The surface covered by this binder spanned two helices of its target, a few neighboring strands and the loops around them. The target was a thermonuclease family protein from Hyphomicrobiales, and the binder an 80-residue minibinder of three helices. All structures and binding effects described here were computed rather than measured.

Target sequence: MPATGARDDDQSKFLPFPSEAQFETGDTWISSGRRYRLYGLQSCLRGTNITVSAGVVRDCGELDLIMVQALIRDTRPVCATIKDLDQNNAVVACQTTTGQHRYDLATYMIAQGWGFAAVDGAGRLIVPGYRTAEEAARSARAGLWAYPDMPHPVAFLTQQARTQR

Starting binder: DELEEMIMIMIIQFRPLSEGYKEAKESGNKKLMKLVEDVAEEEMKESPKELKEISNEEEKEEFKAVLDEFKNEFKELMKQ

Co-folded model of the target and the binder:
Amino acid sequence: MPATGARDDDQSKFLPFPSEAQFETGDTWISSGRRYRLYGLQSCLRGTNITVSAGVVRDCGELDLIMVQALIRDTRPVCATIKDLDQNNAVVACQTTTGQHRYDLATYMIAQGWGFAAVDGAGRLIVPGYRTAEEAARSARAGLWAYPDMPHPVAFLTQQARTQR
Amino acid sequence: DELEEMIMIMIIQFRPLSEGYKEAKESGNKKLMKLVEDVAEEEMKESPKELKEISNEEEKEEFKAVLDEFKNEFKELMKQ
Repeated sequence: MPATGARDDDQSKFLPFPSEAQFETGDTWISSGRRYRLYGLQSCLRGTNITVSAGVVRDCGELDLIMVQALIRDTRPVCATIKDLDQNNAVVACQTTTGQHRYDLATYMIAQGWGFAAVDGAGRLIVPGYRTAEEAARSARAGLWAYPDMPHPVAFLTQQARTQR
Repeated sequence: DELEEMIMIMIIQFRPLSEGYKEAKESGNKKLMKLVEDVAEEEMKESPKELKEISNEEEKEEFKAVLDEFKNEFKELMKQ
């Protein structure tokens, strides 16, 4: 098959999401001793809080993690390694398999309000198209965007970096 | 290997834009359509620095062909 790149023609690189994955955060998991991070996506941070109803506060990273696991169970994604960072760390891209067509998992998570468009060390979007999925989620008040005090993880990390020397 | 990595990243860059545009159009969200158009046009105007890093002319032509296919796909989407 021609490698036009516009299709999922190179399916041999995609493997099922590991059933034994142990999630550290909504964007990071451990499987068979290796850490995997989803390309271009930032999950909400552990140690930050959201008010989910009057008088009820939840850890944003923990809620995000729970919902991402449900999404992954429901979409049964397949994943391919984009880059091995070192022997124990890799960056991957994943696609859903439970719909009529393969769909980018990160885009789906962001559009559902359980992920955010990540930035690099210079503050530039890693995947500019994820910003458009994030705006769709924000305008629909999807997922974490339903909570007005949600501490946006990219804004939080950016502010934290500015206060460190 | 590096070419395949570059093409995979290109797919990730463009496919969310095409899918997002279709969804915004179906929902009548003109503000979101404009955002997607602006992001896509900026991505299409930039000369990929990856092209300069590919020394093999056949591989460079393959990368260009895939890139052109995505650009044309999005342009056709905007015409509808």

At the outset, binder helix 1 ran from the target's Ile82 across to its Tyr103 and Tyr130, helix 2 lay along target residues Pro128 to Ala136, and helix 3 touched the target's Thr4. Each step was compared with the reference, the best design up to that point.

Modeling suggested that, upon S18I/E19N, the binder lost affinity for the target. Position 18 of helix 1 made no lasting contact as either serine or isoleucine. Glu19 had rested against the target's Tyr103, whereas the shorter Asn19 only grazed it, and the binder's Glu23 lost its hydrogen bond to that tyrosine. A looser hold there may explain the result, though the two mutations were not separated.

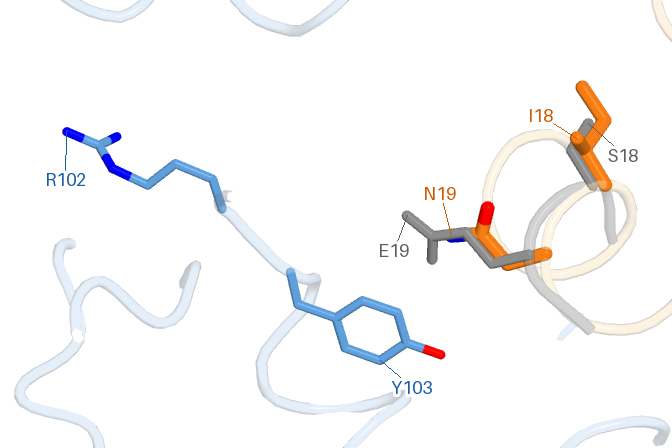
S18I/E19N is shown near target Arg102 and Tyr103, with old side chains gray, new ones orange and target residues blue. Only one of the repeated predictions is pictured each time, with dashes for its possible hydrogen bonds; some don't hold up in repeat predictions, and the text doesn't count them.

The P48E variant was assessed against the reference, and its predicted binding was judged equivalent. Neither proline nor glutamate engaged the target from this site in helix 2, so the starting design was retained.

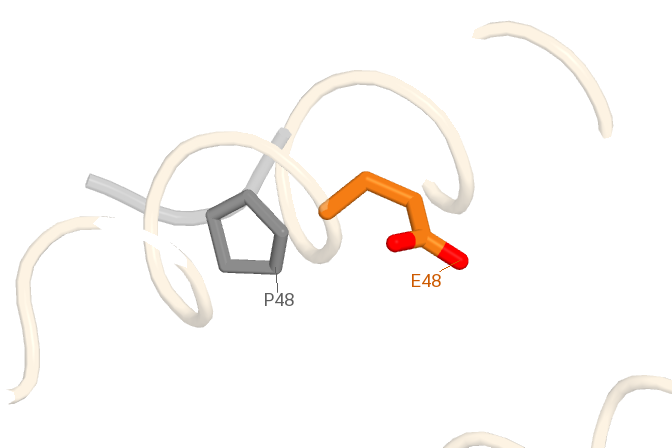
P48E is shown with the old binder laid onto the new pose and no target residue close enough to draw.

When E19R was introduced, the prediction was looser binding. Arg19 still lay against the target's Tyr103, but binder Gln13 lost its hydrogen bond to the backbone of target Ile126, and binder Pro16 left target Gly129 and Tyr130. The longer, oppositely charged side chain may have shifted helix 1.

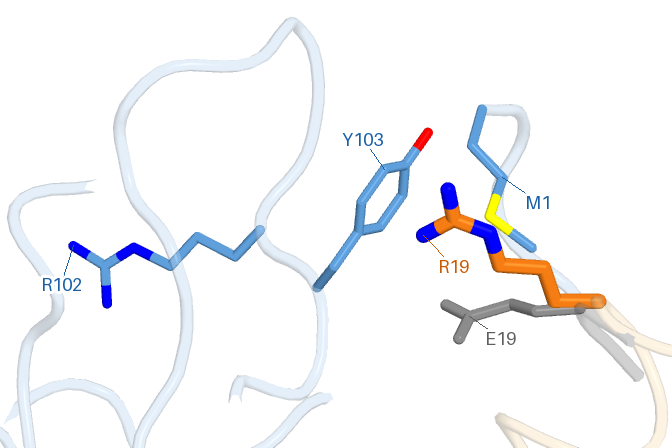
E19R is shown with target Met1, Arg102 and Tyr103.

Note on E62V: predicted binding went down. Glu62, in helix 3, had only brushed the target's Ala3, and valine made no lasting contact. So small a change did not explain the loss.

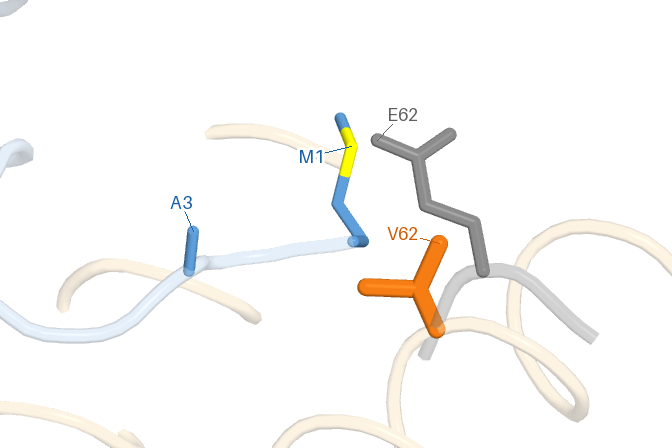
E62V is shown with target Met1 and Ala3.

Introducing I7L into the binder kept its predicted affinity about level. Ile7 in helix 1 had no regular partner, while Leu7 reached the target's Arg7, and binder Ile12 picked up target Tyr130. These added contacts brought no clear benefit, and the mutation was not kept.

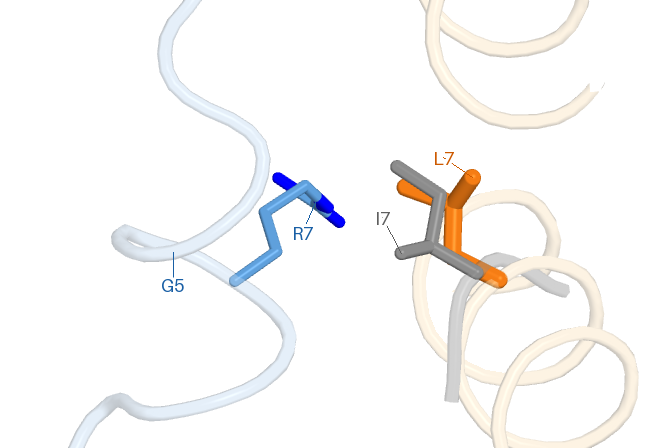
I7L is shown with target Gly5 and Arg7.

The E19N/E73Q variant, set against the reference, was predicted to be a far weaker binder. Beforehand, Glu19 had leaned on the target's Tyr103, and Glu73 in helix 3 had made no lasting contact. The variant could not be placed reliably on the target, leaving the cause unknown.

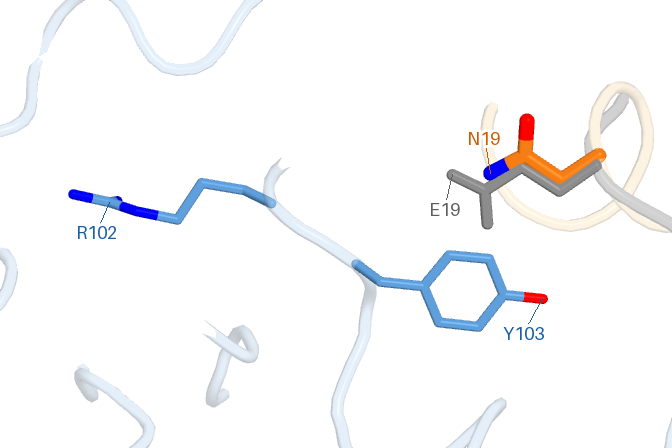
E19N is shown near target Arg102 and Tyr103, with the variant laid onto the earlier design's pose.

Modeling suggested that, upon R15M, the binder gained affinity. Arg15 in helix 1 had formed a salt bridge with the target's Asp8, whereas Met15 settled against target Asp104. Binder Glu5 also gained a salt bridge to target Lys83, and binder Met8 met target Phe14. Exposed salt bridges are often worth little, and a flexible, uncharged side chain may have seated the helix better. This variant became the reference.

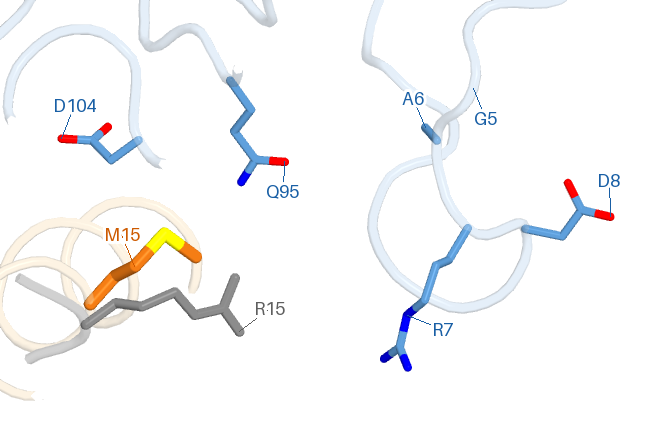
R15M is shown with target Arg7, Asp8, Gln95 and Asp104.

The M8W variant was compared with the new reference, and its predicted binding was judged far worse. Both side chains touched the target's Phe14 from helix 1, so the contacts alone gave no reason. Possibly the bulky, rigid indole fitted poorly where methionine could bend.

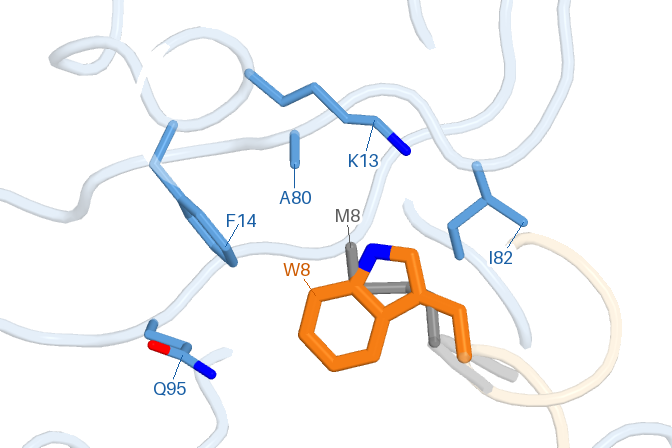
M8W is shown with target Phe14, Ala80 and Ile82.

When P16S was introduced, the prediction was tighter binding. Pro16 had lain against the target's Thr107, Gly129 and Tyr130. Serine kept the packing with Thr107 and Tyr130 and added a hydrogen bond to Thr107. Along helix 1, Ile12 traded target Tyr39 and Ile82 for Tyr130, Gln13 moved its hydrogen bond from the backbone of target Ile126 to that of Gly129, and Met15 reached target Gln95. The new hydroxyl probably helped, as may the backbone NH that proline lacks. P16S was carried forward with R15M.

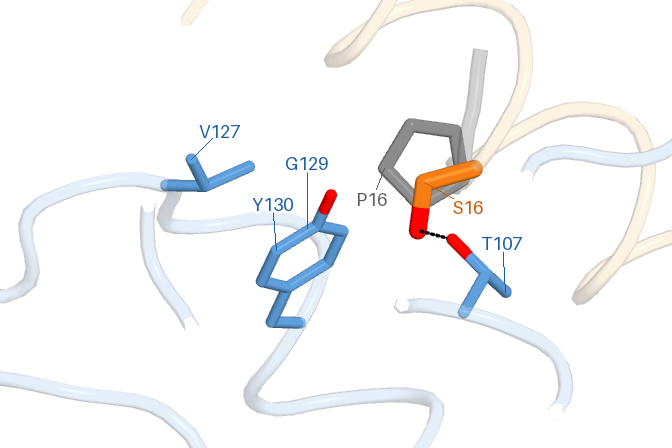
P16S is shown with target Thr107, Val127, Gly129 and Tyr130.

Note on E69L/E73A: predicted binding fell sharply. Neither helix 3 glutamate had been in regular contact with the target, and the variant had no trustworthy bound arrangement to inspect. Replacing two charges with nonpolar groups might have disturbed the binder itself, but this remained conjecture.

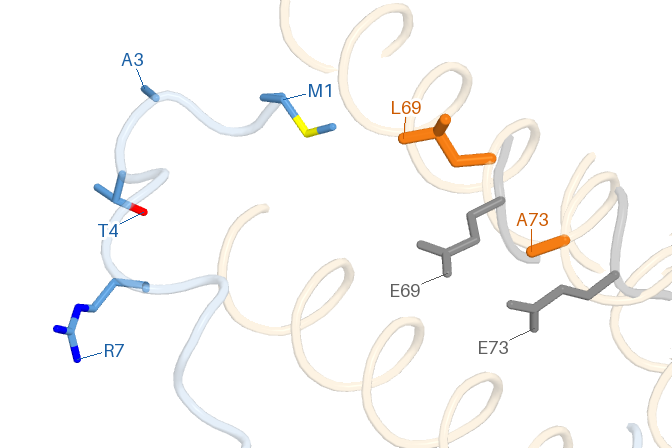
E69L/E73A is shown with target Met1, Ala3, Thr4 and Arg7.

Introducing E5I/M8L into helix 1 lowered the binder's predicted affinity. Both positions still touched the target's Ile82, but position 5 lost target Lys83, and position 8 lost target Phe14 and Ala93. A new salt bridge from binder Glu62 to target Arg7 did not compensate. The branched replacements probably lacked reach, and isoleucine offered the lysine no opposite charge, though neither mutation could be blamed individually.

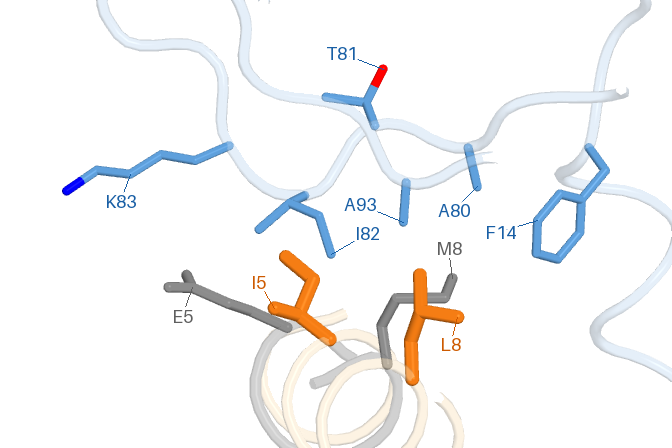
E5I/M8L is shown with target Phe14, Ile82, Lys83 and Ala93.

The E19N variant, set against the reference, was predicted to be an equivalent binder. Like glutamate, asparagine rested on the target's Tyr103 and hydrogen-bonded to the backbone of its Asp104, suggesting that the charge was dispensable in this background. Binder Ile12 regained target Tyr39, while binder Gln13 lost its bond to target Gly129. The earlier losses involving E19N may therefore have depended on the partner mutations or the older background. Glu19 stayed.

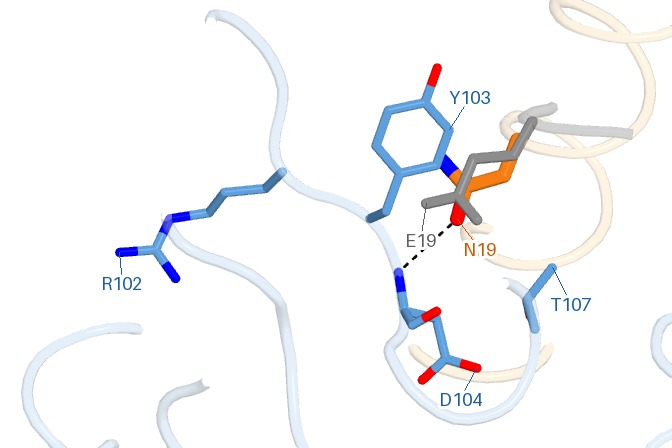
E19N is shown with target Arg102, Tyr103, Asp104 and Thr107.

Modeling suggested that, upon L35Y, the binder lost affinity. Leu35 in helix 2 had sat against the target's Thr132 and Glu135, whereas tyrosine lay on target Arg131 and hydrogen-bonded to the backbone of Pro128. In helix 1, Ile12 and Gln13 returned to their earlier partners, and Ser16 lost its bond to target Thr107. The larger ring seemed to win its own contacts at the expense of the wider fit.

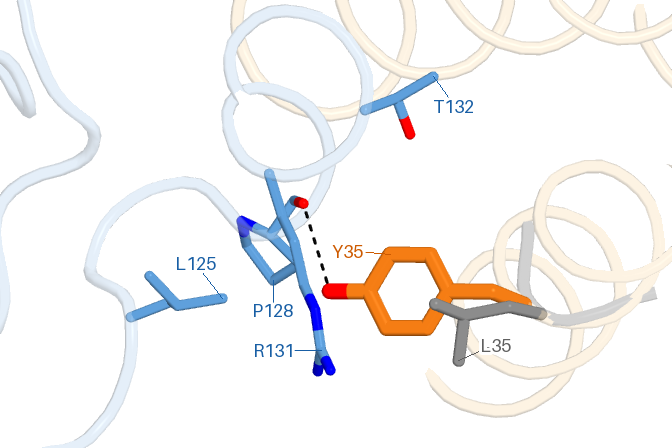
L35Y is shown near target Pro128, Arg131 and Thr132, with the old binder laid onto the new pose.

The E19Y/G20T variant was weighed against the reference, and its predicted binding was judged better. Tyr19 gave up glutamate's hydrogen bond to the backbone of target Asp104, but kept Tyr103 and spread onto the target's Thr107, Tyr108 and Ala111, a patch suited to an aromatic ring. Where Gly20 had made no lasting contact, Thr20 packed against target Thr132 and hydrogen-bonded to it. Either mutation, or both, could have supplied the gain, and the pair entered the reference.

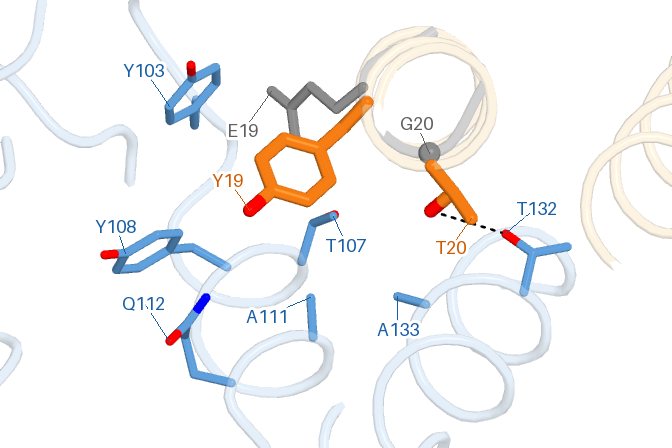
E19Y/G20T is shown with target Tyr103, Thr107, Tyr108, Ala111 and Thr132.

When E73Q was introduced, the prediction was steady binding. Neither residue engaged the target from helix 3, and the mutation was not kept. Thus both halves of E19N/E73Q were tolerated singly in later backgrounds, a reminder that a mutation's effect can depend on context.

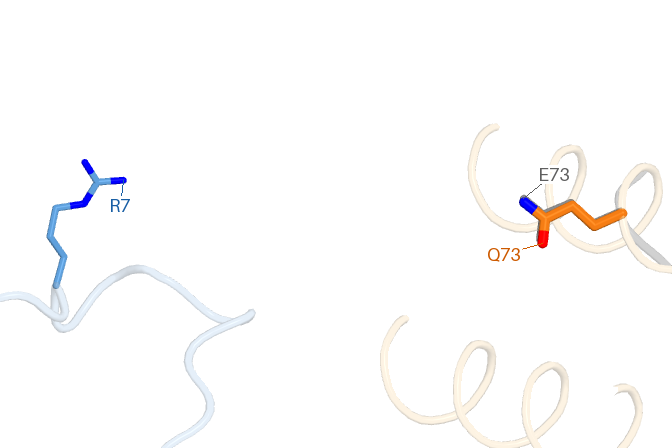
E73Q is shown with target Arg7.

The best design overall carried R15M/P16S/E19Y/G20T. It was predicted to bind far better than the start, and its interface was modeled with confidence.

Final binder: DELEEMIMIMIIQFMSLSYTYKEAKESGNKKLMKLVEDVAEEEMKESPKELKEISNEEEKEEFKAVLDEFKNEFKELMKQ

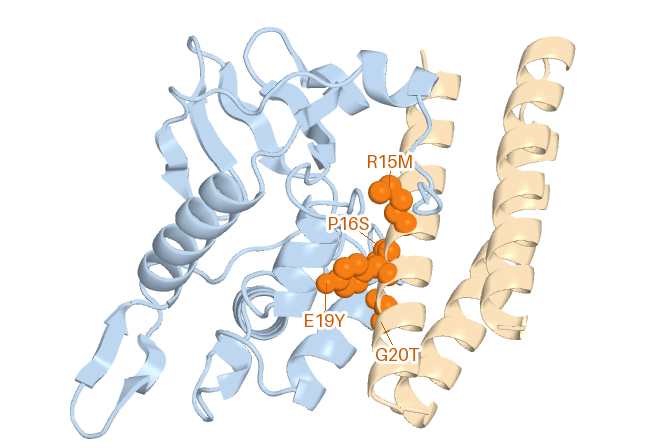
The whole final complex is shown with the target pale blue, the binder pale orange and the side chains that differ from the start as orange spheres.

Taken together, the predictions favored an interface carried by binder helix 1. Its early turns suited nonpolar side chains, with flexible Met8 against target Phe14, Ile82 and Ala93, Ile12 against target Ala93, Val127 and Tyr130, and Met15 against target Gln95, Tyr103 and Asp104. Hydrogen bonds came from Gln13, to the backbone of target Gly129, and from the small Ser16, to target Thr107. An aromatic residue at 19 and a threonine at 20 were favored as a pair, reaching both target helices. Binder helix 2 added aliphatic packing through Leu32, Leu35, Val36 and Val39 around target Thr132.

The predictions disfavored large rings at binder positions 8 and 35, arginine at 19, and branched replacements at 5 and 8 together. They also argued against nonpolar substitutes for the helix 3 glutamates, whether at 62 alone or at 69 and 73 jointly, even though of these only Glu69 held the target in the final model, through a salt bridge to its Arg7.